Interviewer: The target is a Roadblock/LAMTOR2 domain-containing protein from Curtobacterium.

Target sequence: MSDNENDDLIRATIDLARFAGASKGVFIERDGVPIGVTDIGTVGVPAFILALRAAAHATSSEALTREVSEALAQLDAEHDTAEVVHILFGSIVVLARSYLAPAYERLDAAGDDLGDATSRQWAMLRRALAEDDPTPTS

Starting binder sequence: GEKIELLGVKAEILPDDTLVLTAEKEGLSFRLEIDTSFYKPTKNDIEIAILFFKFHVIFYVEYYEKN

Designer: All the structures and binding effects we discuss are computed, and none is measured.

Interviewer: The first round is p.Pro41Ile, in a binder loop where the proline rests against the target's Phe19. What happens?

Designer: The modelled interface deteriorates. Ile41 finds no lasting partner, and the binder's Leu19 and Ile34 lose contacts too. Proline's rigid ring probably shapes the loop to fit around Phe19. The starting design remains our template, the design each new swap is made on and compared with.

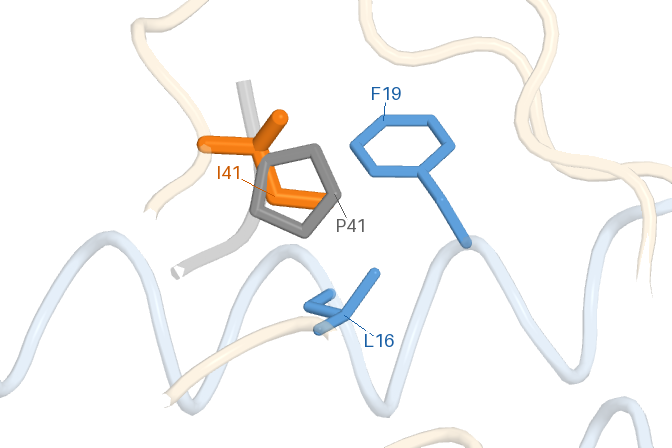
Close-up of p.Pro41Ile, with the old side chain gray, the new one orange, and target residues Leu16 and Phe19 blue. These views use one predicted model apiece and draw its polar contacts as dashes; the text counts only contacts that most of the models share.

Interviewer: What about p.Phe53Ile? This phenylalanine in the binder's helix touches Val26 on a target strand.

Designer: The variant is expected to be a much weaker binder. Ile53 falls out of contact with the target, and the binder's Phe55 leaves target Val85 and His86. The large ring may both reach Val26 and brace the helix, which a shorter, branched side chain does poorly.

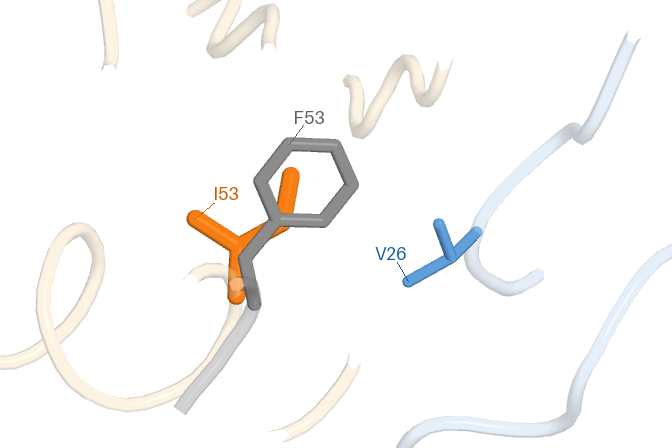
The p.Phe53Ile swap beside target Val26.

Interviewer: In the same helix, p.Leu51Glu replaces a leucine lying against the target's Val93. How does it fare?

Designer: It underperforms in silico. Glu51 forms a salt bridge with target Arg97 but gives up Val93. The binder's Glu47 already pairs with that arginine, so another acid may add too little to repay the lost hydrophobic contact.

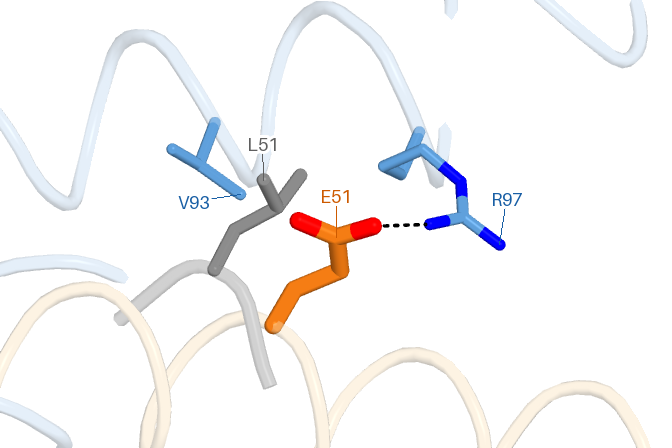
The p.Leu51Glu swap with target Val93 and Arg97.

Interviewer: Next comes p.Glu33Val/p.Phe59Tyr. Glu33, on a binder strand, only grazes target Ala22, Ser23 and Lys24, while Phe59 sits against Ala82, Val85 and His86 on a target helix.

Designer: The pair is predicted to destabilize the complex. Val33 still only skims the surface, now including Gly25, and Tyr59 keeps the same partners. The binder's Asn44 loses its hydrogen bond to the backbone of target Arg97. This round alone cannot tell us which swap is responsible.

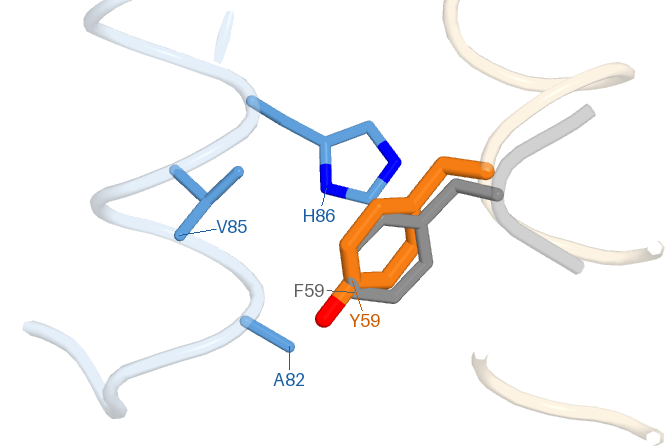
The p.Phe59Tyr swap with target Ala82, Val85 and His86.

Interviewer: And p.Asp45Gly, where the binder's helix touches target Phe19 through the aspartate?

Designer: We expect a weaker binder. Gly45 has no side chain to offer Phe19, and the binder's Tyr39 loses that ring too, although contacts appear farther along the helix. Glycine's flexibility may also loosen the helix.

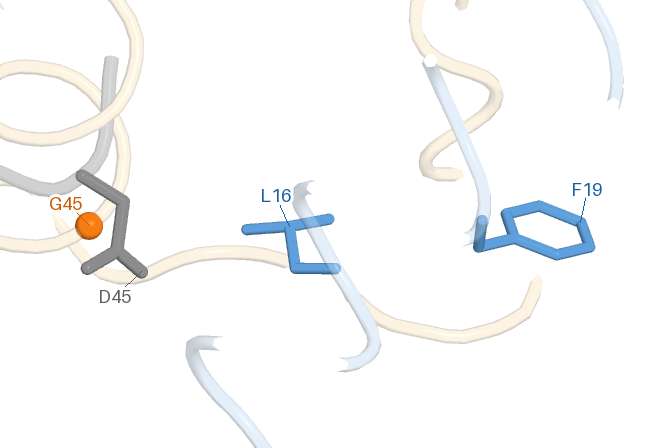
The p.Asp45Gly swap near target Leu16 and Phe19.

Interviewer: Now p.Arg31Phe/p.Tyr39Phe. The binder's Arg31 pairs backbone to backbone with target Phe27, and its Tyr39, in a loop, contacts target Asp15 and Phe19.

Designer: Together they underperform in silico. Phe31 keeps the backbone bond and adds contact with target Phe27 and Glu29. Phe39 stays by Asp15 but trades Phe19 for Arg18. Weaker coverage of Phe19 could be the cost, though the swaps are not separated.

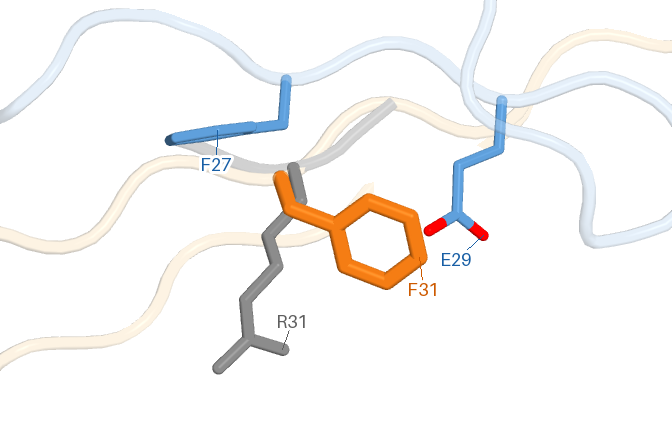
The p.Arg31Phe swap with target Phe27 and Glu29.

Interviewer: What does p.Phe59Tyr do alone, at the ring that meets target Ala82, Val85 and His86?

Designer: The modelled interface is essentially unchanged, so we keep the template. Tyr59 touches the same residues, and its hydroxyl seems merely tolerated. That points to p.Glu33Val, alone or in combination, as the trouble in the earlier pair.

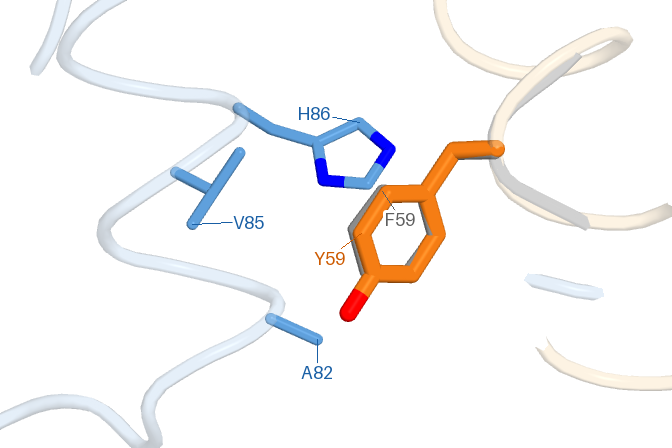
The p.Phe59Tyr swap against target Ala82, Val85 and His86.

Interviewer: Then there is p.Leu32Glu/p.Phe59Tyr. Phe59 has those same neighbours, and Leu32, on the binder's pairing strand, lies over target Ser23, Gly25 and Val26.

Designer: The modelled interface improves, and both swaps enter the template. Glu32 hydrogen-bonds to Ser23 while still touching Val26, and Tyr59 keeps the ring's contacts. Since the tyrosine alone is neutral, the glutamate probably supplies the gain. Its carbon stem suits the valine, and its polar tip suits the serine.

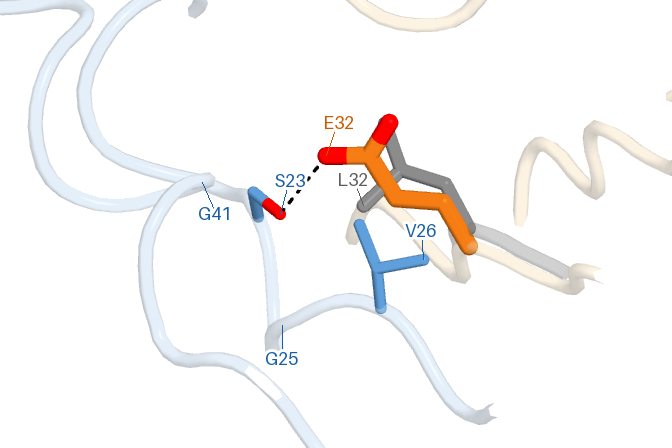
The p.Leu32Glu swap among target Ser23, Gly25, Val26 and Gly41.

Interviewer: How about p.His56Phe? This histidine in the binder's helix nestles among target Val26, Thr38, Ile40 and His86, hydrogen-bonding to Thr38 and His86.

Designer: It is predicted to destabilize the complex severely. Phe56 fills much the same space, reaching Ile28 instead of Ile40, but cannot make those hydrogen bonds. The pocket apparently needs a ring that satisfies its polar groups.

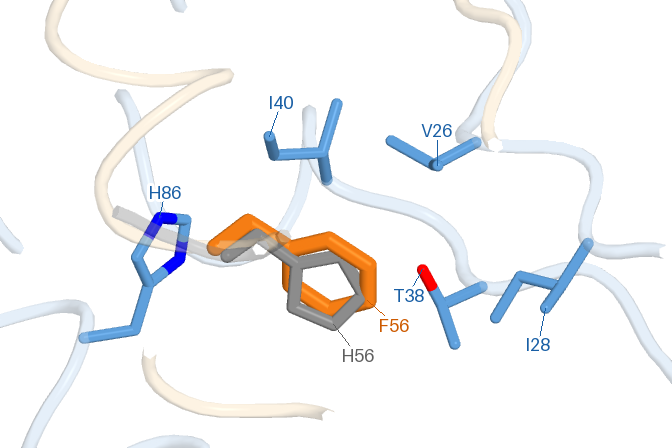
The p.His56Phe swap amid target Val26, Ile28, Thr38, Ile40 and His86.

Interviewer: With p.Ala49Lys, a small residue in the binder's helix that touches target Phe19 becomes a long, charged one. What follows?

Designer: This is expected to be a stronger binder, and it becomes the template. Lys49 lies along Phe19 and Ala20 and hydrogen-bonds to their backbones. They sit near the end of a target helix, where exposed carbonyls would welcome a positive amine. That likely outweighs losses such as binder Phe53's contact with target Val26.

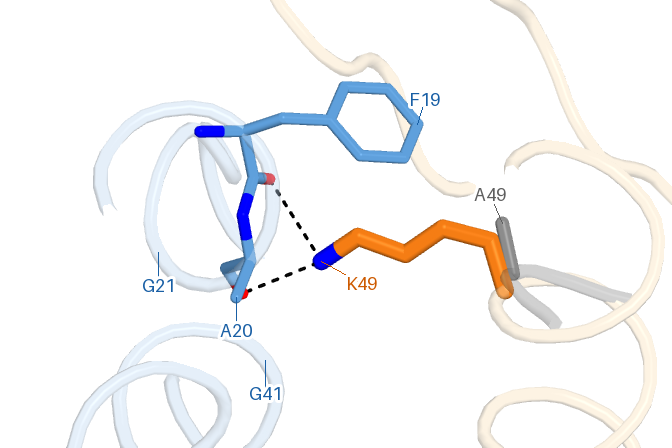
The p.Ala49Lys swap with target Phe19, Ala20, Gly21 and Gly41.

Interviewer: What of p.Ser29Gly, where the binder's strand forms a backbone hydrogen bond with target Glu29?

Designer: It performs about the same in silico and is not carried forward. Gly29 preserves the bond, so the serine side chain appears to contribute little.

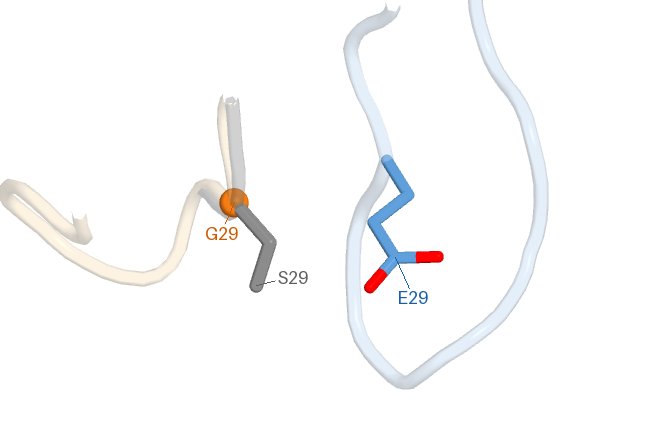
The p.Ser29Gly swap opposite target Glu29.

Interviewer: Now p.Glu33Val comes alone. In the current template, Glu33 touches target Lys24 and bonds to its backbone.

Designer: It is predicted to stabilize the complex, and it joins the template. Val33 retains those interactions and adds a backbone bond to target Gly25. The binder's Asp35 gains contact with Lys24, while its Leu19, Leu28 and Phe30 lose some packing. Valine favors strand geometry and may tighten the pairing. Given its earlier showing, the benefit probably depends on context: Glu32 and Lys49 are now present, and this stretch already pairs with the target.

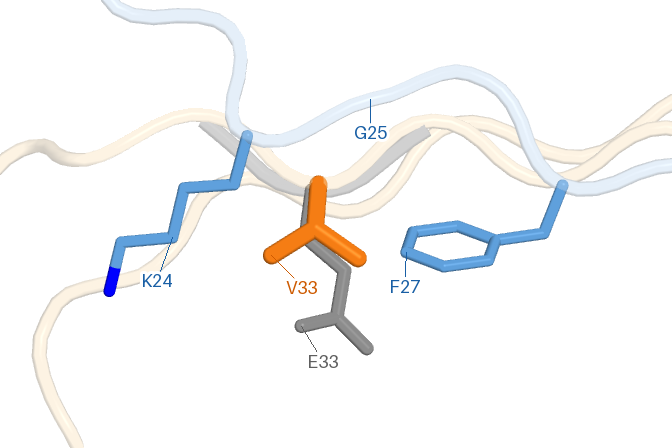
The p.Glu33Val swap alongside target Lys24, Gly25 and Phe27.

Interviewer: Consider p.Phe38Leu/p.Glu47Trp. The binder's loop residue Phe38 covers target Arg18, Phe19 and Ala22, and its helix residue Glu47 makes a salt bridge with Arg97.

Designer: The modelled interface deteriorates sharply. Leu38 just brushes Arg18, Trp47 leans on Arg97 without a salt bridge, and Val33's backbone bonds to the target disappear. Either the smaller loop residue or the missing charge could be to blame, or both.

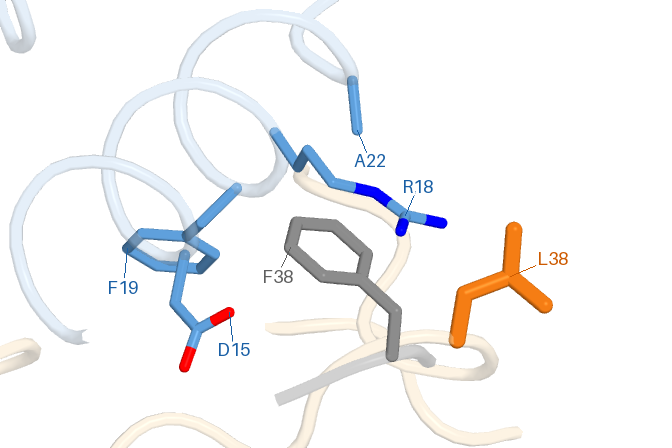
The p.Phe38Leu swap near target Asp15, Arg18, Phe19 and Ala22.

Interviewer: And p.Leu19Val? The binder's Leu19, on another strand, now makes only glancing contact with the target's Phe19.

Designer: It underperforms badly in silico. Val19 has no persistent target contact, and the binder's Val33 loses its backbone bond to target Gly25. The leucine's slight contact hardly explains so large a drop. It may instead support the binder's own core and hold the pairing strand in place.

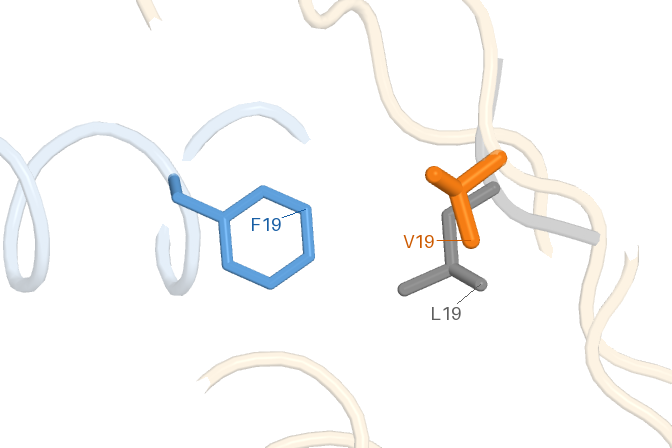
The p.Leu19Val swap near target Phe19.

Interviewer: Next is p.Ser29Lys/p.His56Arg. The binder's Ser29 pairs with the backbone of target Glu29, and its His56 occupies the pocket, bonding to target Thr38 and His86.

Designer: We expect a far weaker binder. The prediction settles on no reliable binding arrangement, so I cannot describe new contacts. Given the phenylalanine result, I suspect the loss of histidine, but the lysine may contribute.

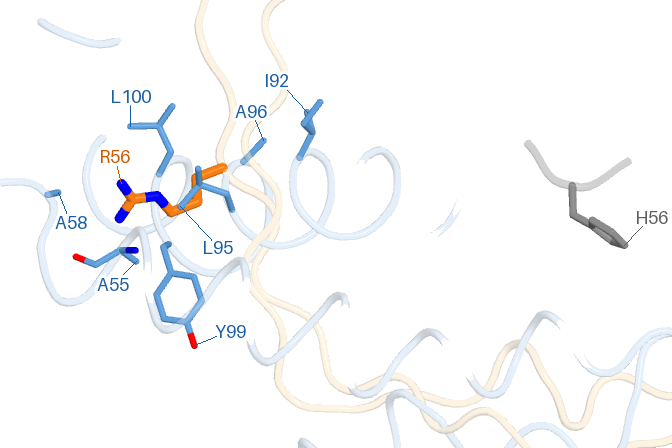
The p.His56Arg swap, with the variant overlaid on the template's pose, showing target residues including Ala55, Ala58, Ile92 and Tyr99.

Interviewer: What happens with p.Tyr39Glu? In this template, the binder's tyrosine rests on target Leu16 and Phe19.

Designer: The swap is predicted to destabilize the complex greatly. Glu39 abandons that hydrophobic patch and sits close to the target's negative Asp15, and the binder's Val33 again loses its backbone bonds. Charge repulsion probably compounds the loss of the ring.

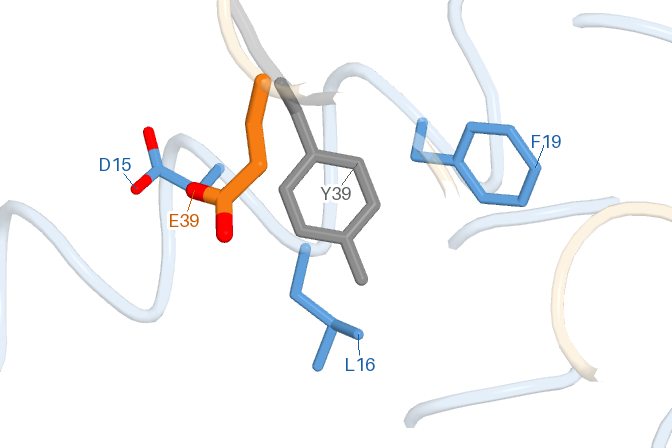
The p.Tyr39Glu swap with target Asp15, Leu16 and Phe19.

Interviewer: And p.Asp35Val/p.Phe55Tyr? The binder's Asp35 bonds to the backbone of target Ala22 and touches Lys24, while its Phe55 lies against target Val85, His86 and Phe89.

Designer: This pair heavily underperforms in silico. Its placement on the target is too uncertain to read contacts from. Removing an acid beside Lys24 or adding a hydroxyl to a largely nonpolar patch could each hurt, and we cannot distinguish them.

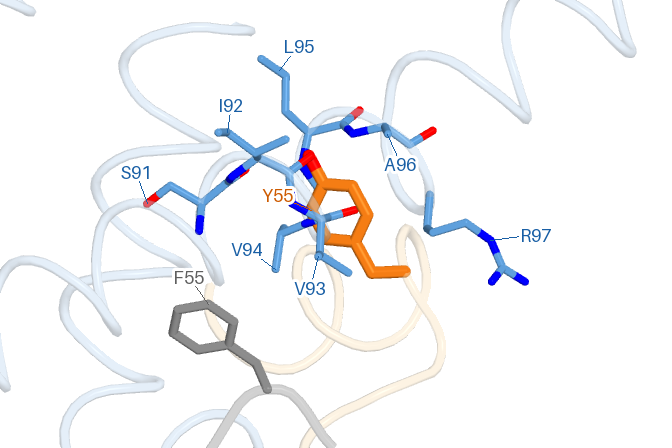
The p.Phe55Tyr swap, with the variant superimposed on the template's pose, showing target residues Ser91 through Arg97.

Interviewer: Which design comes out best overall?

Designer: The one carrying p.Leu32Glu/p.Glu33Val/p.Ala49Lys/p.Phe59Tyr. It is expected to be a much stronger binder than the start, and its interface is modelled with confidence.

Final binder sequence: GEKIELLGVKAEILPDDTLVLTAEKEGLSFREVIDTSFYKPTKNDIEIKILFFKFHVIYYVEYYEKN

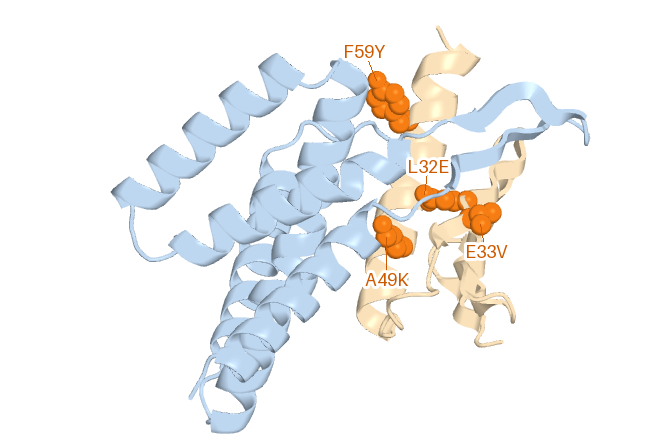
The whole final complex, with the target pale blue, the binder pale orange, and side chains that differ from the start as orange spheres.

Interviewer: So what does this target want from a binder?

Designer: The predictions favor a strand that pairs with the target's backbone from Ala22 to Glu29. On that binder strand, they prefer glutamate at 32 to reach target Ser23 and, in that setting with Lys49, valine at 33. Position 29 works through its backbone and accepts serine or glycine.

They also favor surrounding the target's Phe19 with the binder's Phe38, Tyr39, Pro41 and Asp45, while Lys49 bonds to the nearby target backbone. The binder's helix does best with histidine at 56 for target Thr38 and His86, leucine at 51 for Val93, and an aromatic ring at 59, either phenylalanine or tyrosine. The best design also keeps Phe55 against target Phe89 and Glu47 paired with target Arg97, though neither is tested alone.

The predictions argue against an acid beside target Asp15, a nonpolar ring in place of the binder's His56, and glycine at its position 45. They also discourage shortening the binder's Leu19 or Phe53, which seem to matter even when they make little contact with the target.